The target was the ferredoxin-type protein NapF from Betaproteobacteria.

Target sequence: MHPRRRQFLRAPISAATPPRRPPNAVHEHRLALLCDACGECVAACPTDIIVLRDGLPELDFSRGECRLCGDCARACKPAALAPADAVRLDLRARIGATCLAIRGVECRICGDHCEAGAIRFRPARGGIRLPEIVPDACTGCGACFAPCPEAAIDIHPIMECST

Starting minibinder sequence: QYSIDELEKLAKEFMKKVVKKVEELKKKKLKVEQLYLQIYREKDEDGKEYIEIGYWINMKGEPYLGYYEIDPDDDEELLEEFLDFILSQ

In silico complex, binder last:
Amino acid sequence: MHPRRRQFLRAPISAATPPRRPPNAVHEHRLALLCDACGECVAACPTDIIVLRDGLPELDFSRGECRLCGDCARACKPAALAPADAVRLDLRARIGATCLAIRGVECRICGDHCEAGAIRFRPARGGIRLPEIVPDACTGCGACFAPCPEAAIDIHPIMECST
Amino acid sequence: QYSIDELEKLAKEFMKKVVKKVEELKKKKLKVEQLYLQIYREKDEDGKEYIEIGYWINMKGEPYLGYYEIDPDDDEELLEEFLDFILSQ
Repeated sequence: MHPRRRQFLRAPISAATPPRRPPNAVHEHRLALLCDACGECVAACPTDIIVLRDGLPELDFSRGECRLCGDCARACKPAALAPADAVRLDLRARIGATCLAIRGVECRICGDHCEAGAIRFRPARGGIRLPEIVPDACTGCGACFAPCPEAAIDIHPIMECST
Repeated sequence: QYSIDELEKLAKEFMKKVVKKVEELKKKKLKVEQLYLQIYREKDEDGKEYIEIGYWINMKGEPYLGYYEIDPDDDEELLEEFLDFILSQ
């Protein structure tokens, strides 16, 4: 028996963008129903980046990066972070206008921290190389976030429409 | 009869229709600021797999979420219901 086929809701939290959820998080409508705020995912995270906000798990990349290990999902008994063979993280990095390289100052710090090799440096005027995120290569791990000297990097949910 | 993979393909096509319509409405000063869509492979209580599209949409600073199970027989109706919801806000 299928419980519900579709629903249109006001979001349970007042936020302009979806929260940054740990790997394998179910959709927000089920996350709020399943999560019992037990904190086991917080304790399981090896880099201590999971915090509870309003009783639900959220990633804080100022504390570090996601190792994509799946430990949080394995610790989640109600399966609000669903067990799976593959670790799914629905986030991508984006470089904003405060980036030193965009403003004409040589900087490669984000690329030096990107183990996935998702950041390319493209030649530009004045001999400066501009960082460019390769979306399909980015894992969303957030390793580039905290080291950025201008806080120019955002780790955001994957967005389909933002013209 | 559709396999789970075929249903996922239909879900991706439905997402493209939604994005196209929302972009058209944005050109007419529609209230939509941001739209996030995700596809989920889920199982019901009987263990049967299905495909769900979840969304988060910000309109006039107010966030809304919703979900839809892909059904090949009525996705046109669901698109109309989604648009009616947006326009009524």

All structures and binding effects described here were computed, and none was measured.

## Mutant 1

The binder received tryptophan in place of Glu45 and glutamate in place of both Leu65 and Tyr67. Loop residue Glu45 had no steady contact. On strand 3, Leu65 touched target Leu9, Ala11 and His29, and Tyr67 lay along target Arg4 to Gln7.

With the starting design as parent, these replacements lowered predicted affinity. No reliable pose emerged, possibly because charged side chains suited this packed strand poorly.

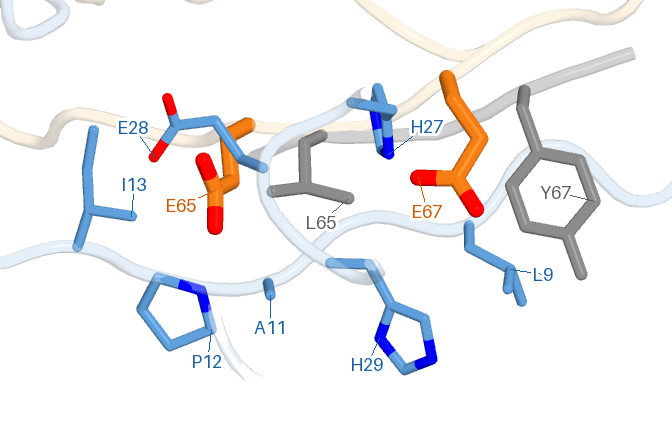
Glutamate in place of Leu65 and Tyr67, with old side chains gray, new ones orange, and target residues including Leu9, Ala11 and His29 blue. Only one of the repeated predictions is pictured each time, with dashes for its possible hydrogen bonds; the text counts only contacts that most of the models share.

## Mutant 2

Lysine went in place of Gln34, asparagine in place of Ile39 and Pro63, and phenylalanine in place of Tyr67. On strand 1, Gln34 touched target Met159 and Ile39 had no steady partner; Pro63, on strand 3, met target Ala11 and Ala15.

The mutant was predicted to be stickier and became the parent. Asn63 paired backbones with target Ile13 and hydrogen-bonded to the backbone of target Ala15, while Phe67 reached target Leu9. Asparagine can donate hydrogen bonds where proline cannot, which may have contributed.

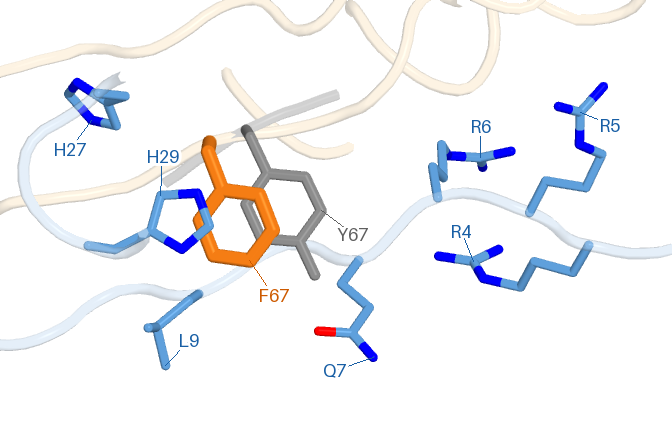
Phenylalanine in place of Tyr67, near target Gln7, Leu9 and His29.

## Mutant 3

Lysine stood in place of Glu23 on helix 1, and phenylalanine in place of Tyr68 on strand 3. The old residues grazed target Cys161 and rested on target Phe8, respectively.

The modeled complex suggested tighter binding, and both replacements were kept. Phe68 stayed on target Phe8, Lys23 brushed target Glu160, and binder Tyr50 and Glu52 engaged target Arg30. Removing an acid near target Glu160 may have helped.

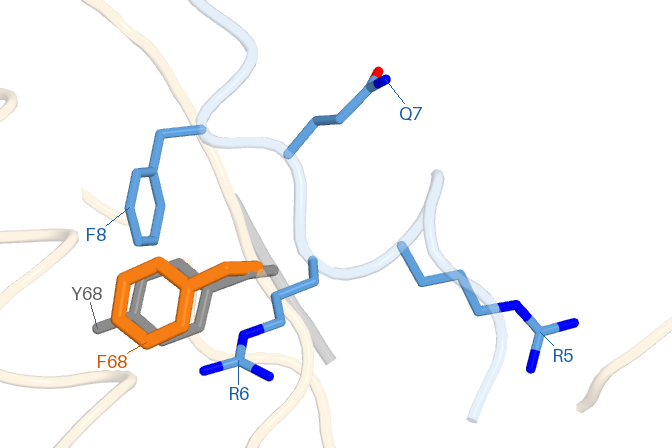
Phenylalanine in place of Tyr68, near target Arg6 and Phe8.

## Mutant 4

This mutant had tyrosine in place of Glu42, which salt-bridged target Arg30 from strand 1, and isoleucine in place of Tyr64, which touched target Arg10 and Pro12 from strand 3.

Its predicted affinity came out ahead, making it the parent. Tyr42 lay against target Arg30 and hydrogen-bonded to it, apparently an adequate substitute for the charge pair. Ile64 met target Arg10 and Ala11.

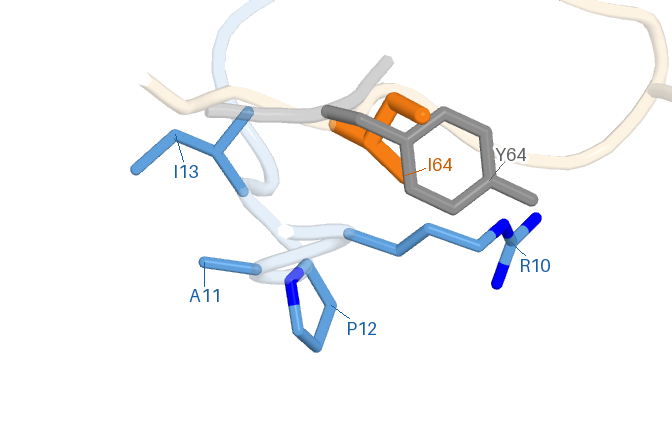
Isoleucine in place of Tyr64, near target Arg10 to Ile13.

## Mutant 5

Isoleucine went in place of Val19, which touched target Met159 and Cys161 from helix 1. In the loops, phenylalanine went in place of Leu30, which met target Thr163, and Ile70, which lacked steady contact.

The combination helped predicted binding and was carried forward. Ile19 pressed against target Glu160 and Cys161, Phe30 kept target Thr163, and Phe70 stayed off the interface. Larger nonpolar side chains may have improved packing.

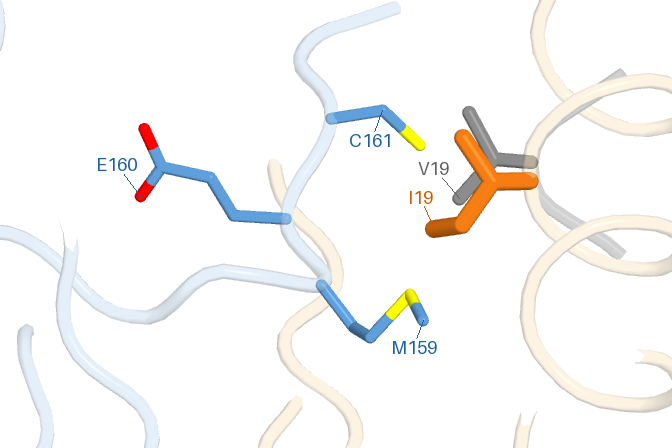
Isoleucine in place of Val19, near target Met159 to Cys161.

## Mutant 6

Strand 3 received tyrosine in place of Ile64, which touched target Arg10, and alanine in place of Leu65, which now lay against target Ile13, His27 and Glu28.

Relative to the parent, predicted affinity fell sharply. Tyr64 hydrogen-bonded to target Arg10, but Ala65 no longer reached target His27 or Glu28. Since earlier parents carried Tyr64, the lost leucine packing seemed the likelier cause.

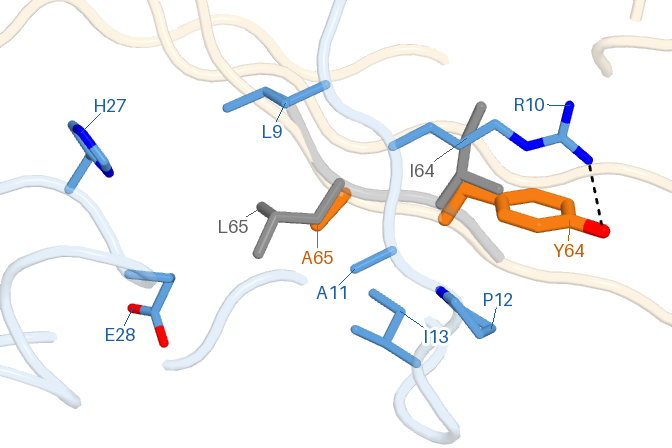
Alanine in place of Leu65 and tyrosine in place of Ile64, near target Arg10, Ile13 and His27.

## Mutant 7

The replacements were glutamate in place of Lys12, which grazed target Asp90 and Met159 from helix 1, and glycine in place of Lys34, which salt-bridged target Glu160.

They rendered the modeled binder far less sticky. Glu12 had no steady partner, and Gly34 only skimmed the target. Losing the bridge and making the strand more flexible probably cost binding, although binder Lys23 picked up target Glu160.

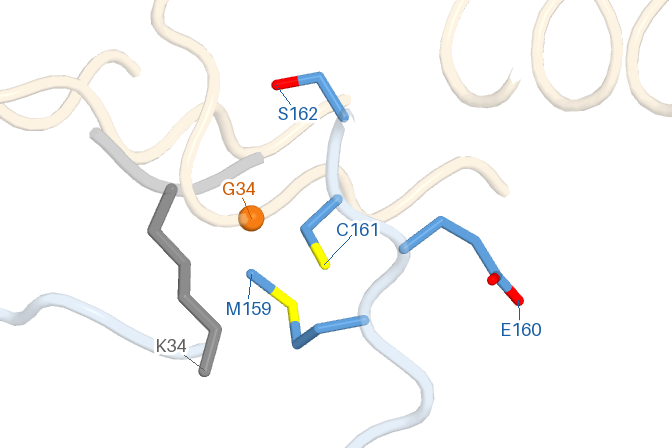
Glycine in place of Lys34, near target Met159 to Ser162.

## Mutant 8

Glutamate went in place of Lys27, a loop residue without steady contact. Strand 2 took phenylalanine in place of Tyr55 and glutamine in place of Asn58, which had hydrogen-bonded to the target backbone at Leu9 and Ala16, respectively.

Modeling suggested looser binding than the parent's. Phe55 and Gln58 still touched target Phe8 and Ala16, but those hydrogen bonds were gone, a plausible reason for the decline.

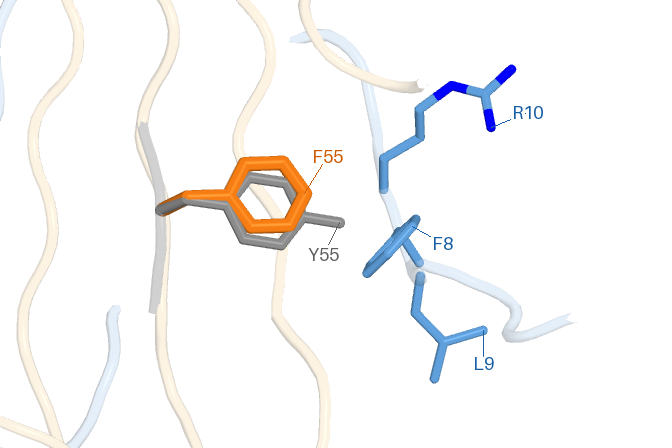
Phenylalanine in place of Tyr55, near target Phe8 to Arg10.

## Mutant 9

Glutamate in place of Lys12, at the interface's edge, was paired with lysine in place of Leu65, which touched target Ile13, His27 and Glu28.

Computed affinity came out behind the parent's. Lys65 kept the backbone pairing with target Ala11 and reached target Ile13, Glu28 and His29. Its long chain perhaps mimicked leucine better than alanine had, while still putting charge in a packed spot.

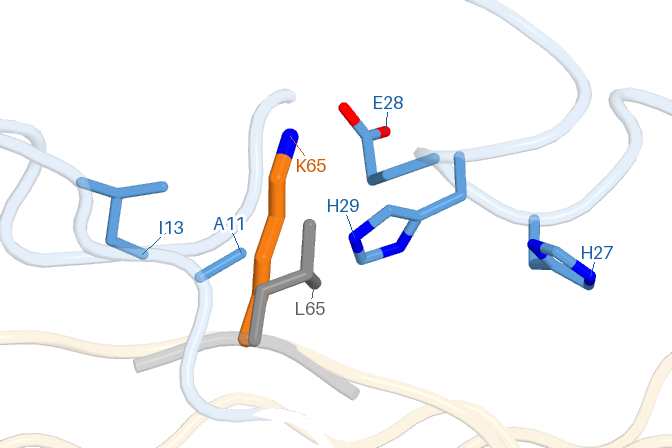
Lysine in place of Leu65, near target Ile13, Glu28 and His29.

## Mutant 10

Leucine returned in place of Phe30, glutamine in place of Lys34, and glutamate in place of Tyr42. The parent's residues engaged target Thr163, Glu160, and the group of Val26, His27 and Arg30, respectively.

These reversions hurt predicted binding badly. Leu30 kept its partner, Gln34 shifted to target Ser162, and Glu42 only salt-bridged target Arg30. The lysine's charge pair and the tyrosine's broad contact may both have mattered.

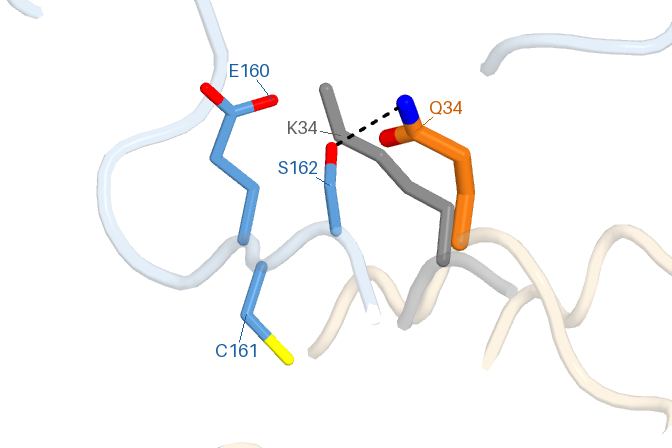
Glutamine in place of Lys34, near target Glu160 to Ser162.

## Mutant 11

Strand 1 took lysine in place of Glu33 and methionine in place of Leu35, backbone partners of target Thr163 and Cys161. Phenylalanine also went in place of Tyr55, and leucine in place of Ile64, both beside target Phe8 to Arg10.

Predicted affinity dropped below the parent's. The strand 1 pairings survived, but Phe55 lacked the hydrogen bond to target Leu9 and Leu64 made only glancing contact, so these seemed likelier causes.

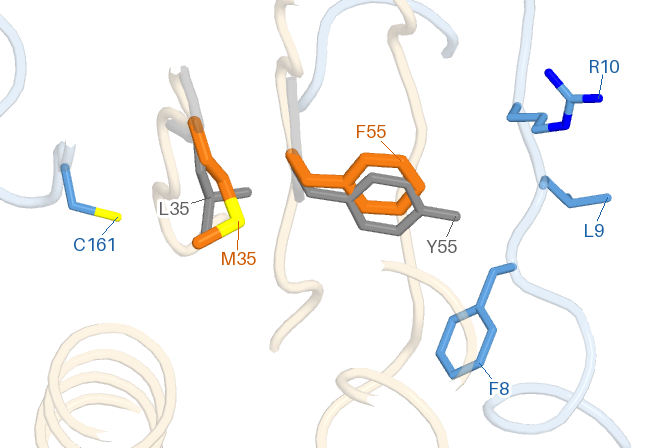
Methionine in place of Leu35 and phenylalanine in place of Tyr55, with target Cys161 and Phe8 to Arg10.

## Mutant 12

Helix 1 received proline in place of Met15 and isoleucine in place of Lys23, which touched target Met159 and Cys161. Isoleucine also went in place of Phe67, which met target Leu9, His27 and His29.

The binder was predicted to be much less sticky and could not be placed with confidence. Proline may have disrupted the helix, and losing the aromatic ring may have added to the cost.

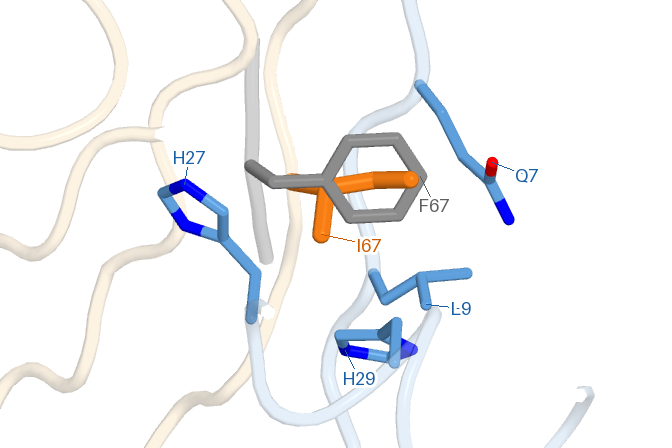
Isoleucine in place of Phe67, near target Leu9, His27 and His29.

## Mutant 13

Glutamine stood in place of Asn63, which hydrogen-bonded to the target backbone from Ile13 to Ala15. With it came leucine in place of Ile64 and methionine in place of helix 2's Phe85, both neighbors of target Arg10.

The modeled complex suggested far looser binding. Leu64 kept target Arg10, Met85 touched only target Phe8, and Gln63 lost the hydrogen bonds, perhaps because its amide reached too far.

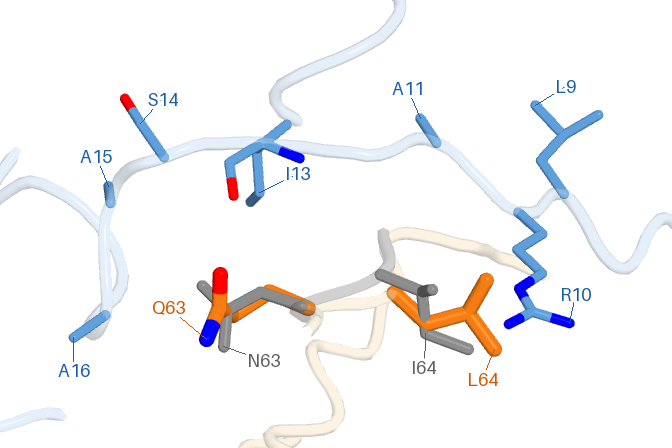
Glutamine in place of Asn63 and leucine in place of Ile64, near target Arg10 and Ile13 to Ala16.

## Mutant 14

This mutant had tyrosine in place of Val22, which touched target Cys161 from helix 1, and leucine in place of Asn63, the partner of target Ile13 to Ala15.

Its predicted affinity came out far behind the parent's, with no dependable pose. Leucine's side chain cannot hydrogen-bond, and tyrosine may have crowded the helix contact; either could have been responsible.

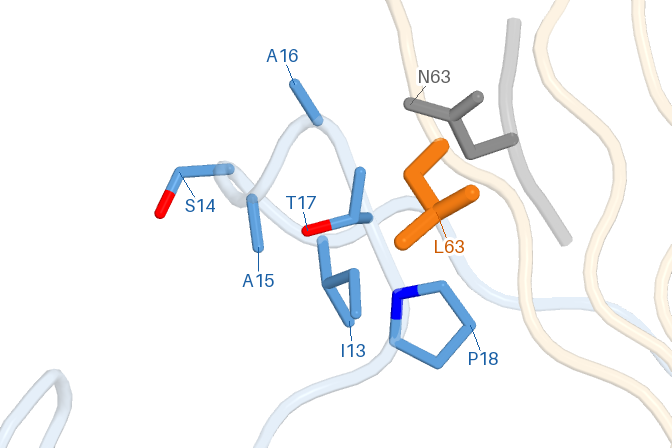
Leucine in place of Asn63, near target Ile13 to Pro18.

## Mutant 15

Leucine in place of Ile64 was combined with glutamate in place of Phe85. Both old residues touched target Arg10, and Phe85 also met target Phe8.

The pair hurt predicted binding. Leu64 touched target Arg10 and Pro12, and Glu85 salt-bridged target Arg10. That bridge may not have repaid putting a charge beside target Phe8.

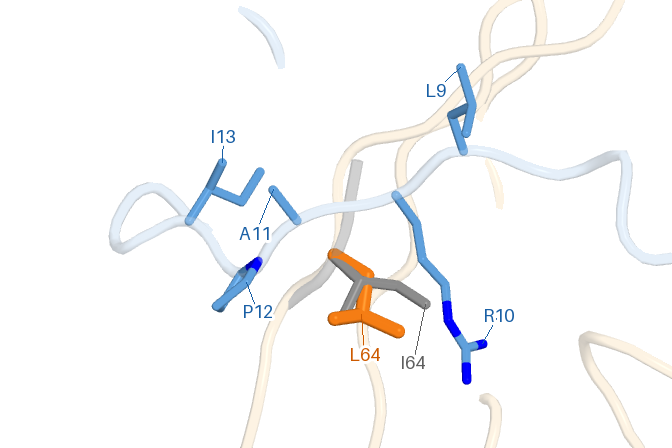
Leucine in place of Ile64, near target Arg10 and Pro12.

## Mutant 16

Glutamate went in place of Tyr55 and lysine in place of Asn63, both partners of the target backbone. Aspartate went in place of Glu62 and Glu81, which salt-bridged target Arg10 and Arg6.

Against the parent, this greatly lowered predicted affinity and left the pose uncertain. New charges at hydrogen-bonding sites and shorter acids were both plausible causes.

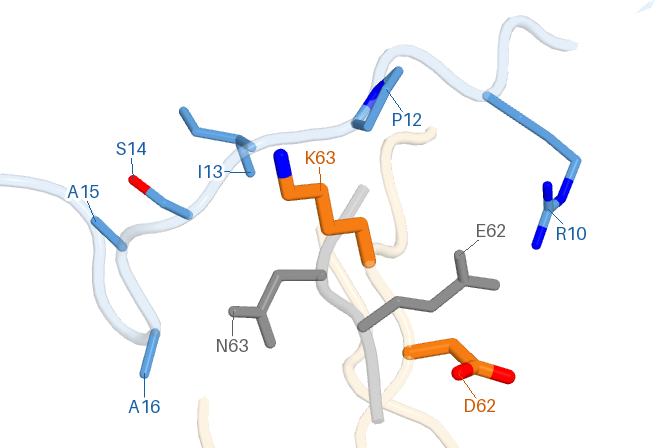
Lysine in place of Asn63 and aspartate in place of Glu62, laid onto the parent's pose near target Arg10 and Ile13 to Ala16.

## Mutant 17

Glutamine returned in place of Lys34, proline in place of Asn63, and tyrosine in place of Phe67, whose target partners included Glu160, Ile13 and Leu9, respectively. Leucine went in place of Met59, which grazed target Arg10 from strand 2.

The modeled binder became far less sticky. Tyr67 kept the ring's contacts and Leu59 had no steady partner. Gln34 lost the salt bridge and Pro63 the hydrogen bonds, which probably mattered more.

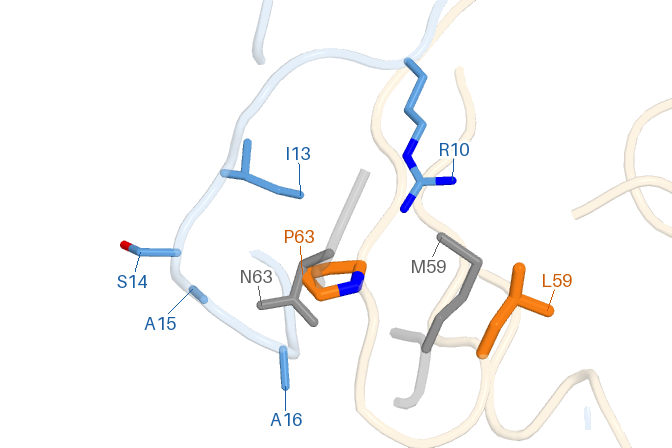
Proline in place of Asn63 and leucine in place of Met59, near target Arg10 and Ile13 to Ala16.

## Mutant 18

Leucine went in place of Lys16, which touched target Met159 from helix 1, and histidine in place of Phe30, which met target Thr163.

Modeling suggested essentially unchanged binding, and the parent stayed. Both new residues kept the same partners, so these positions appeared tolerant.

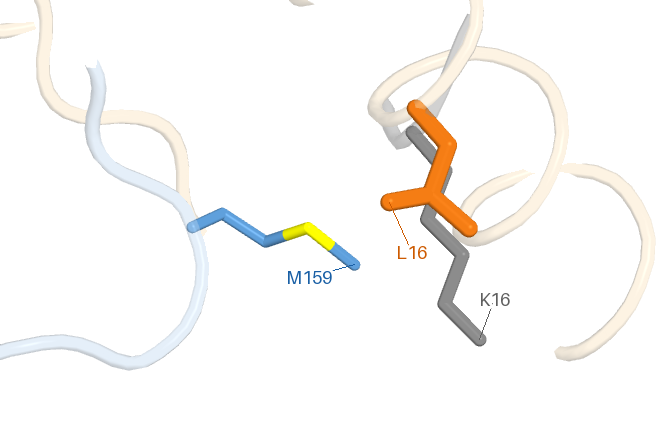
Leucine in place of Lys16, near target Met159.

## What the predictions favored

Mutant 5 was the best design, with a confidently modeled interface and predicted binding far above the start's. It carried every replacement from mutants 2 through 5.

Final sequence: QYSIDELEKLAKEFMKKVIKKVKELKKKKFKVEKLYLQNYRYKDEDGKEYIEIGYWINMKGENILGFFEFDPDDDEELLEEFLDFILSQ

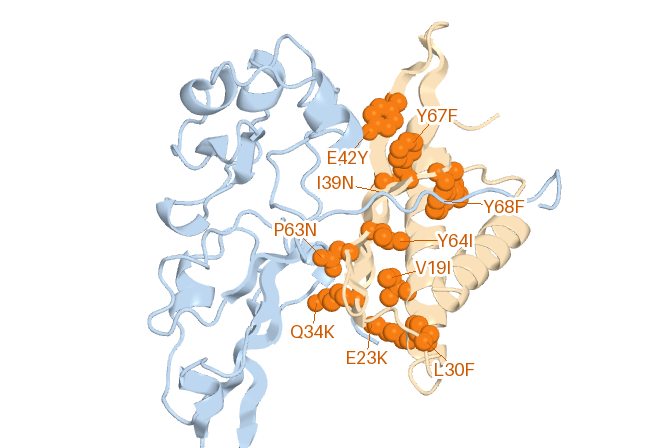
The final complex, with the target pale blue, the binder pale orange, and side chains that differ from the start as orange spheres.

Because replacements always came in groups, preferences at single positions remained inferences. On binder strand 3, the predictions favored a short amide at 63 for the backbone of target Ile13 to Ala15, isoleucine at 64, leucine at 65 against target Ile13, His27 and Glu28, and an aromatic ring at 67. Around target Phe8, they favored binder Phe68, Phe85 and Tyr55, whose hydroxyl reached the target backbone.

On binder strand 1, they favored lysine at 34 for target Glu160 and tyrosine at 42 for target Arg30, alongside nonpolar helix residues at 15, 19 and 22 facing target Met159 to Cys161. Binder positions 16 and 30 allowed some variety. The predictions disfavored mutants that replaced Asn63, shrank or charged Leu65, put leucine at 64, set acids beside target Phe8, or introduced glycine at 34 or proline at 15.